The target is a DUF3224 domain-containing protein from Planctomycetota.

Target sequence: MRIQCEGWWQQEFLGKQAMEPLSLDFRDGAISGSGRDVVGPFTMTGMIREGSVAIDKQYVGQHSARYLGQFDGEGSMQGTWHIGTMTGPWMIYLRGKNAAGADVADVRIVGE

Starting nanobody (VHH), numbered sequentially along the chain: EVQLVESGGGLVQAGGSLRLSCVASGIIDDSILRAWYRQPPGNERDWVATIFIGTPAYADSVKGRFTVSRDNAKNTLYLQMNSLEPEDTATYYCWDDDAKIWGQGTLVTVSS

Structure prediction before any mutation:
């Protein structure tokens, strides 16, 4: 199930930075997708398991970040990103719309 | 470990320009965050600019006048300072967040 998401991450000096666009596909607990932010284009690959979220965010041709957090069962994921010892918060909101802009009836199934 | 050495400071008239350099030694090609700070005479060390995975951020007092950049092939961080003001007079320090180290500083004096 592919979802157009809204998301942000925060770093002490850069402040809050949006991930736009952000498109994630959820399948059998697996997460895959892509997006763009102020650093550049990236891919995401990860998993949701029993509410726990782990995502590898790979900036194309650059560093990667590990996103660790929780899915709330209601359409939000949040936690901390990590690059080495550097860390900060992130949030991804599953808007409940598919690629055609139609509402997705139940985003809770992405955690199952 | 990593050492940082700043250079390029000196005496300049108001409205002038200077380019500071910070050469790093050791294994540092994947350093995530580098920054410039400055310490005005008799004052605390203040943040000036940061580069985070190639993305710059600036203190409000220097936006539009200063540019931080980095050359990974030379392991060098730069600060281009334009439209200098007497309030920019300070010792300028380079910071590497991975190694948690400061350089020794370079003095910039802006005369009116």
């Amino acid at each position: 199930m592919r979802i157009q998401c809204e998301g942000w991450w925060q770093q002490e000096f850069l402040g809050k930075q949006a991930m736009e666009p952000l498109s994630l596909d959820f399948r059998d607990g697996a997460i895959s997708g892509s997006g763009r932010d102020v650093v550049g284009p990236f891919t995401m690959t990860g998993m949701i398991r029993e509410g726990s979220v782990a995502i590898d965010k790979q900036y194309v041709g650059q560093h990667s970040a590990r996103y660790l957090g929780q899915f709330d069962g209601e359409g939000s994921m949040q936690g901390t990103w990590h690059i080495g010892t550097m860390t900060g918060p992130w949030m991804i909101y599953l808007r409940g719309k598919n690629a055609a802009g139609a509402d997705v009836a139940d985003v809770r199934i992405v955690g199952e | 470990e990593v050492q940082l050495v700043e250079s390029g400071g000196g005496l300049v008239q108001a409205g002038g320009s200077l380019r500071l350099s910070c050469v790093a030694s050791g294994i540092i090609d994947d350093s995530i965050l580098r920054a410039w700070y400055r310490q005005p005479p008799g004052n605390e060390r203040d943040w000036v600019a940061t580069i985070f995975i190639g993305t710059p951020a600036y203190a409000d007092s220097v936006k539009g006048r200063f540019t931080v950049s980095r050359d990974n092939a030379k392991n060098t961080l730069y600060l281009q300072m334009n439209s200098l003001e007497p309030e920019d007079t300070a010792t300028y320090y380079c910071w590497d967040d991975d190694a948690k180290i400061w350089g020794q500083g370079t003095l910039v004096t802006v005369s009116s």

All structures and binding effects described here come from computation, and none has been measured.

The first design makes the change I53L in the binder's CDR2 and is predicted to bind worse than the start. I53 rests against V39 in a target loop, whereas the leucine variant cannot be placed on the target with confidence. Leucine keeps the size and hydrophobicity but moves the branch one carbon outward, so shape may matter in this setting. The start remains the running best.

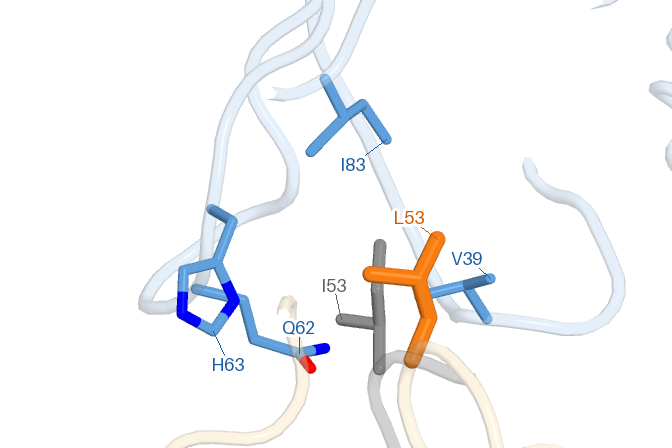
I53L beside the target's V39, Q62, H63 and I83, with the old side chain in gray, the new one in orange and target residues in blue. Here and below, any dashes link polar atoms that lie close in one sampled model; the text follows the consensus of the predictions, so the two can differ.

T50I/F52L, both in CDR2, is predicted to bind much worse. T50 lies against the target's F13, while F52 spreads its ring over the strand residues W9, Q11, L14, W81 and M86. No reliable complex emerges for the variant, and this design alone cannot say whether losing the hydroxyl or the ring is responsible.

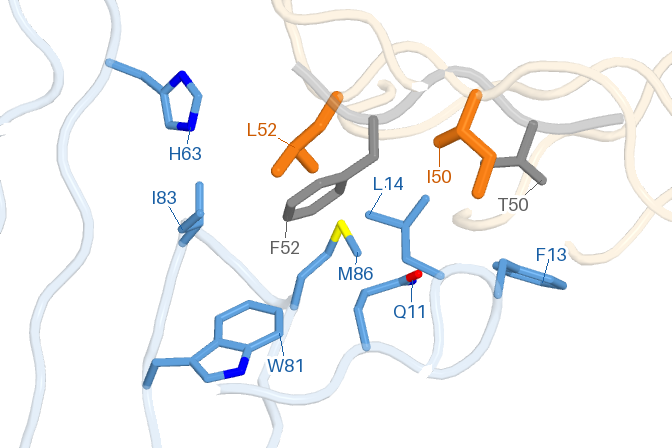
T50I/F52L with the target's Q11, F13, L14, H63, W81, I83 and M86.

With L33V in CDR1, the nanobody is again predicted to bind much worse, and its position on the target becomes uncertain. L33 touches both F13 and M86 of the target. Valine is also hydrophobic, but it is shorter and branches next to the backbone, so it probably lacks the reach.

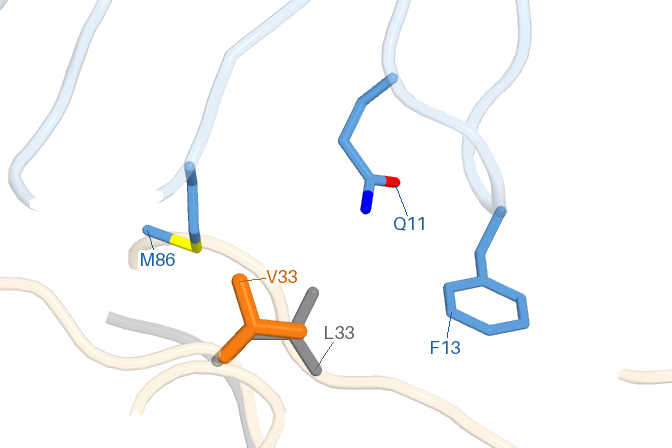
L33V with the target's Q11, F13 and M86.

L33S/T55E is also predicted to bind much worse, with no dependable binding mode. Serine removes most of the side chain that meets the target's F13 and M86. In CDR2, glutamate puts a charge where T55 sits against the target's L14 and V38. Either could be costly on such a nonpolar surface.

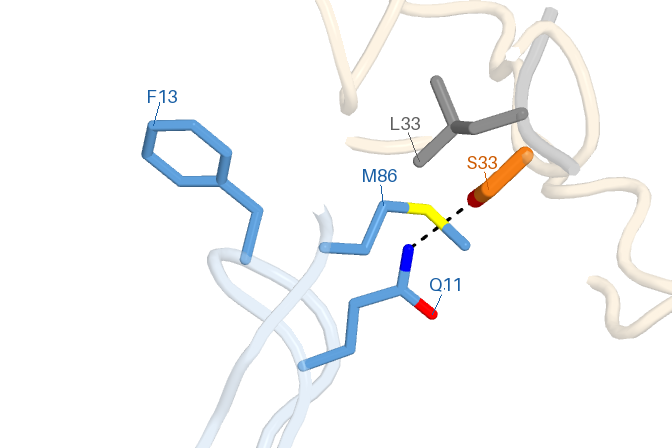
L33S with the target's Q11, F13 and M86.

F52L on its own is predicted to bind much worse, and again the complex is poorly defined. This change is therefore enough to cause a large loss without T50I. A flat ring can cover the patch around the target's W9 and W81 and make aromatic contacts there, which the smaller leucine presumably cannot reproduce.

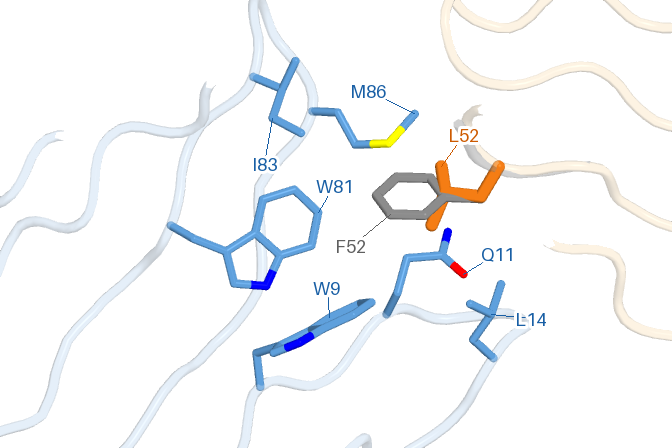
F52L, with the variant overlaid on the earlier design's pose, beside the target's W9, Q11, L14, W81, I83 and M86.

The CDR1 change I32L gives a design predicted to bind much worse. I32 nestles against the target's H63, I83 and M86, and the leucine variant finds no convincing placement. Since the two side chains are isomers, the likely issue is geometry: this site may prefer a branch at the β-carbon.

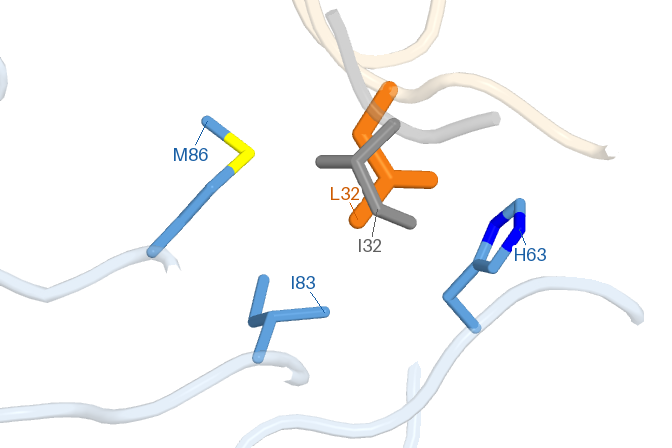
I32L with the target's H63, I83 and M86.

I28T/I32V, both in CDR1, is predicted to bind better. Position 28 has no persistent contact with the target as either residue. V32 keeps the β-branch and stays against the target's I83 and M86, though it gives up H63 in this model. The contacts do not explain the gain, and neither change can be credited alone. Both go forward in the new running best.

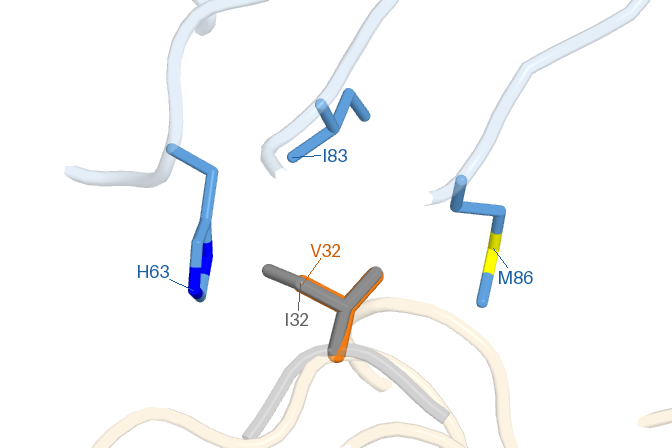
I32V with the target's H63, I83 and M86.

Adding I53L/D97E gives a design that is predicted to bind better still. In the running best, I53 touches the target's V39, Q62 and H63. L53 keeps V39 and H63 and trades Q62 for Y59, an aromatic partner well suited to leucine. In CDR3, E97 lies against the target's M86 just as D97 did. Elsewhere, the binder's L33 loses contact with F13, and its F52 with V39 and M86. I53L was unfavorable alone, so its effect seems to depend on the altered CDR1, on D97E, or on both. The pair is carried forward.

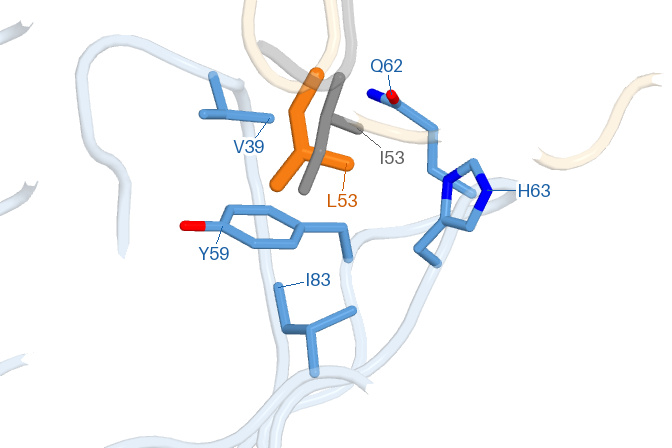
I53L with the target's V39, Y59, Q62, H63 and I83.

S31P in CDR1 is predicted to bind better and joins the running best. S31 has no lasting contact with the target, and P31 only grazes H63. Other binder residues gain more: D30 settles against the target's H63, and L53 reaches its I83. Proline restricts the backbone, so it probably helps by holding the loop in a shape that fits.

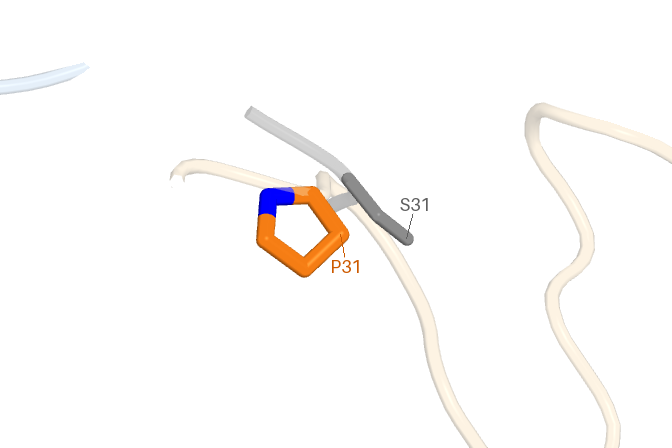
S31P, with no target residue near enough to be drawn.

D29T/A99L is predicted to bind about as well as the running best. Neither position 29 in CDR1 nor position 99 in CDR3 engages the target consistently, before or after. Removing a charge and adding hydrophobic bulk seem to matter little without a partner, and the changes are not kept.

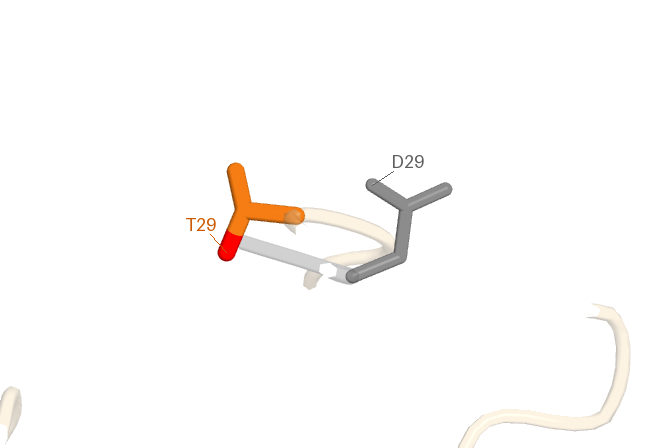
D29T, with no target residue within drawing range.

For L53I/T55V, predicted binding is likewise essentially unchanged. I53 holds on to the target's V39, Y59 and H63 but loses I83. V55, which has threonine's shape with a methyl in place of the hydroxyl, keeps the target's L14 and V38 and adds V39. The binder's L33 also regains F13. Gains and losses may cancel, and the running best stays.

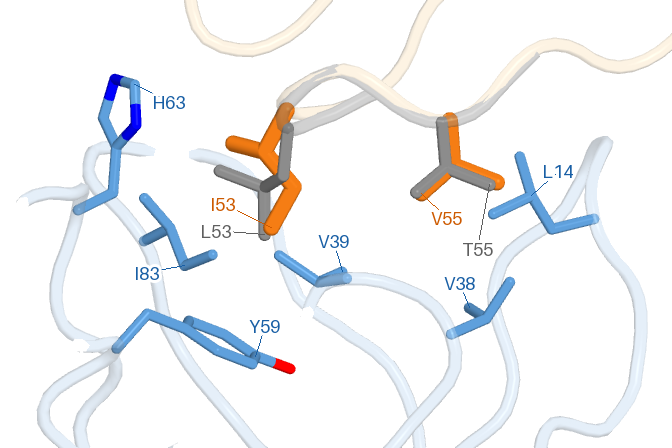
L53I/T55V with the target's L14, V38, V39, Y59, H63 and I83.

The CDR1 pair D30R/V32S is predicted to bind much worse. D30 lies against the target's H63 and hydrogen bonds to it, in part through backbone, whereas R30 loses these interactions and touches G84 instead. V32, which in the running best meets the target's H63, I83 and M86, becomes a serine that only brushes M86. The binder's P31, L33 and F52 pick up contacts, but L53 loses the target's Y59 and T55 its V38. Losing a polar anchor and a hydrophobic one together plausibly accounts for the drop.

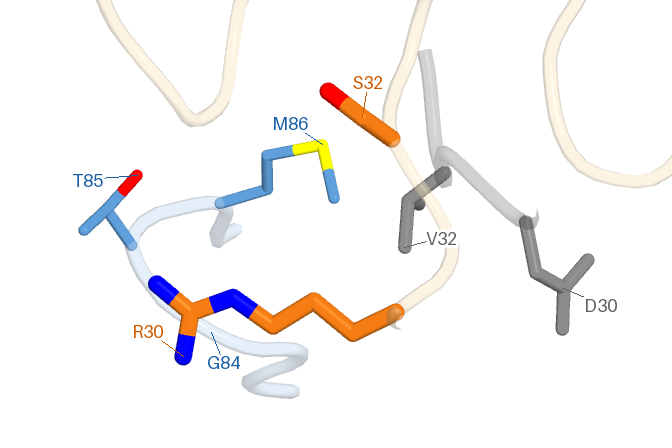
D30R/V32S, with the old binder overlaid on the new pose, beside the target's G84, T85 and M86.

A57W/K100Q is predicted to bind much worse, and leaves the nanobody without a well-defined position. A57 in CDR2 sits close against the target's F13 and L14, while K100 in CDR3 only skims T85. Crowding by the large indole is the likelier cause, although the two changes are not separated.

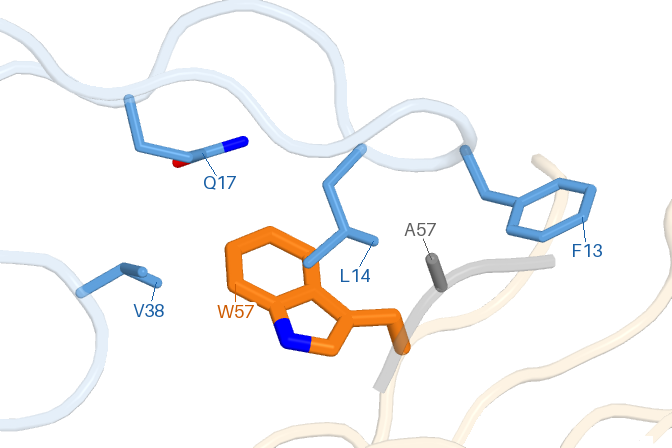
A57W with the target's F13, L14, Q17 and V38.

With T50I/L53W, the design is predicted to bind much worse and yields no trustworthy complex. Isoleucine enlarges the side chain facing the target's F13, and tryptophan may be too big for the space L53 occupies among the target's V39, Y59, H63 and I83. Here too T50I has a companion change, so its own effect is unknown.

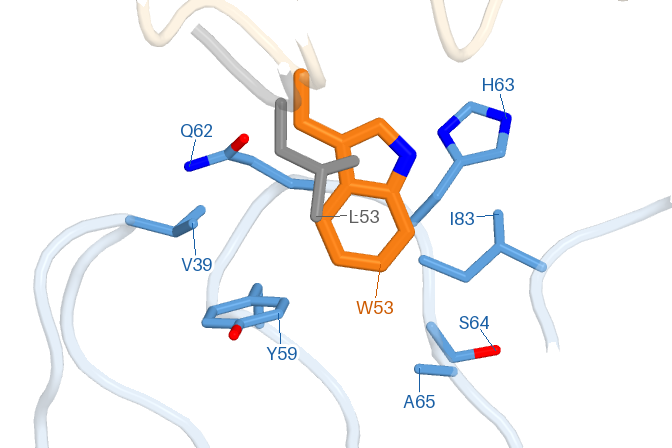
L53W with the target's V39, Y59, Q62, H63, S64, A65 and I83.

L33K is predicted to bind worse. In the running best L33 touches only the target's M86, while K33 reaches both M86 and F13. Lysine's long aliphatic stem can partly stand in for leucine, but bringing a charge next to these nonpolar residues probably costs more than the extra contact returns.

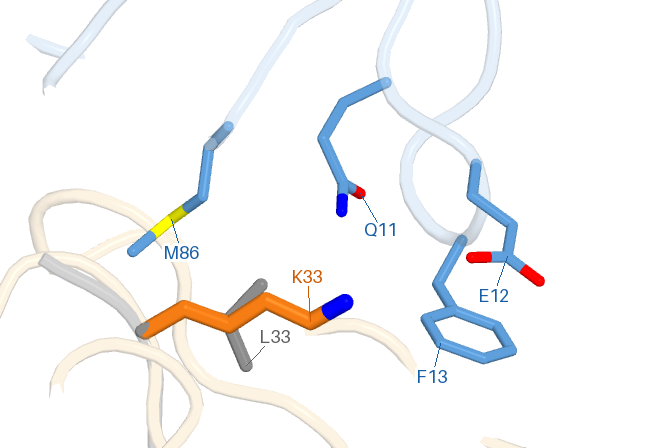
L33K with the target's Q11, E12, F13 and M86.

L53I/T55I is predicted to bind worse than the running best. I53 again loses the target's I83, I55 adds V39 to L14 and V38, and the binder's L33 regains F13. These are the same partners as in the neutral L53I/T55V design, so they do not explain the difference. The two designs differ only by a methylene at position 55, which suggests that room there is limited.

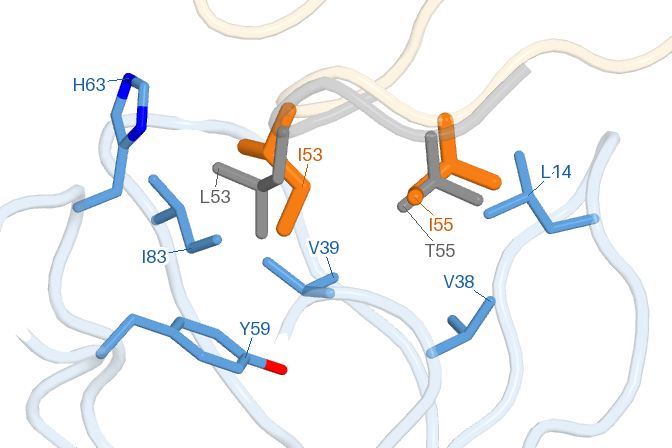
L53I/T55I with the target's L14, V38, V39, Y59, H63 and I83.

P31K/L33D in CDR1 is predicted to bind much worse. K31 grazes the target's H63 as proline did, and D33 still touches its M86, but the backbone hydrogen bond between the binder's D30 and H63 disappears. A loop loosened by losing proline and a carboxylate set against methionine could both contribute.

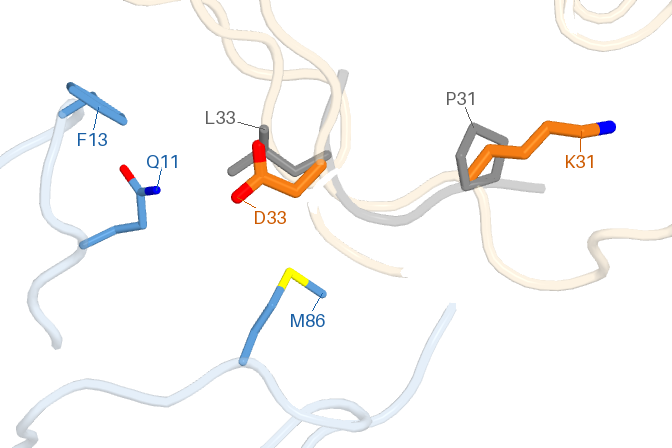
P31K/L33D with the target's Q11, F13 and M86.

The best design overall carries I28T/S31P/I32V/I53L/D97E. It is predicted to bind much better than the start, and its interface is modelled with confidence.

Final sequence: EVQLVESGGGLVQAGGSLRLSCVASGITDDPVLRAWYRQPPGNERDWVATIFLGTPAYADSVKGRFTVSRDNAKNTLYLQMNSLEPEDTATYYCWDEDAKIWGQGTLVTVSS

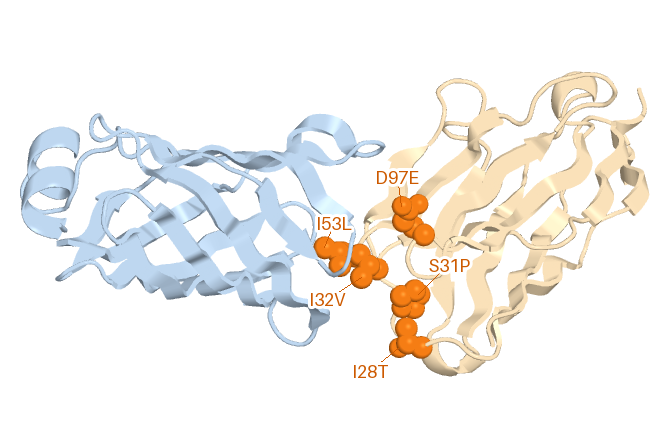
The whole final complex, with the target in pale blue, the binder in pale orange and the side chains that differ from the start as orange spheres.

For this target, the predictions favor closely fitted, mostly nonpolar side chains from CDR1 and CDR2. They favor the aromatic F52 over the target's W9, Q11, L14 and W81, and leucine at binder position 33 beside M86. Position 32 suits a β-branched hydrophobic residue, valine in the best design, against the target's H63, I83 and M86. Position 53 suits a medium aliphatic residue among the target's V39, Y59, H63 and I83, with the choice of leucine or isoleucine depending on the rest of the binder. The binder's D30 supplies the hydrogen bonds to H63, apparently supported by proline at 31.

Around this core, the favored designs keep small residues at binder positions 50, 55 and 57: T50 beside the target's F13, threonine or valine at 55 against L14 and V38, and A57 against F13 and L14. The framework residue W47 also covers F13, and E97 and D98 in CDR3 lie against M86.

The predictions disfavor leucine at binder positions 32 and 52, a shorter or charged residue at 33, and isoleucine in place of valine at 55. On the weaker evidence of paired changes, they also argue against tryptophan at 53 or 57, glutamate at 55, and giving up D30 together with the hydrophobic residue at 32. Gaining contacts does not by itself improve predicted binding here, and the shape of each side chain seems to count as much as its hydrophobicity.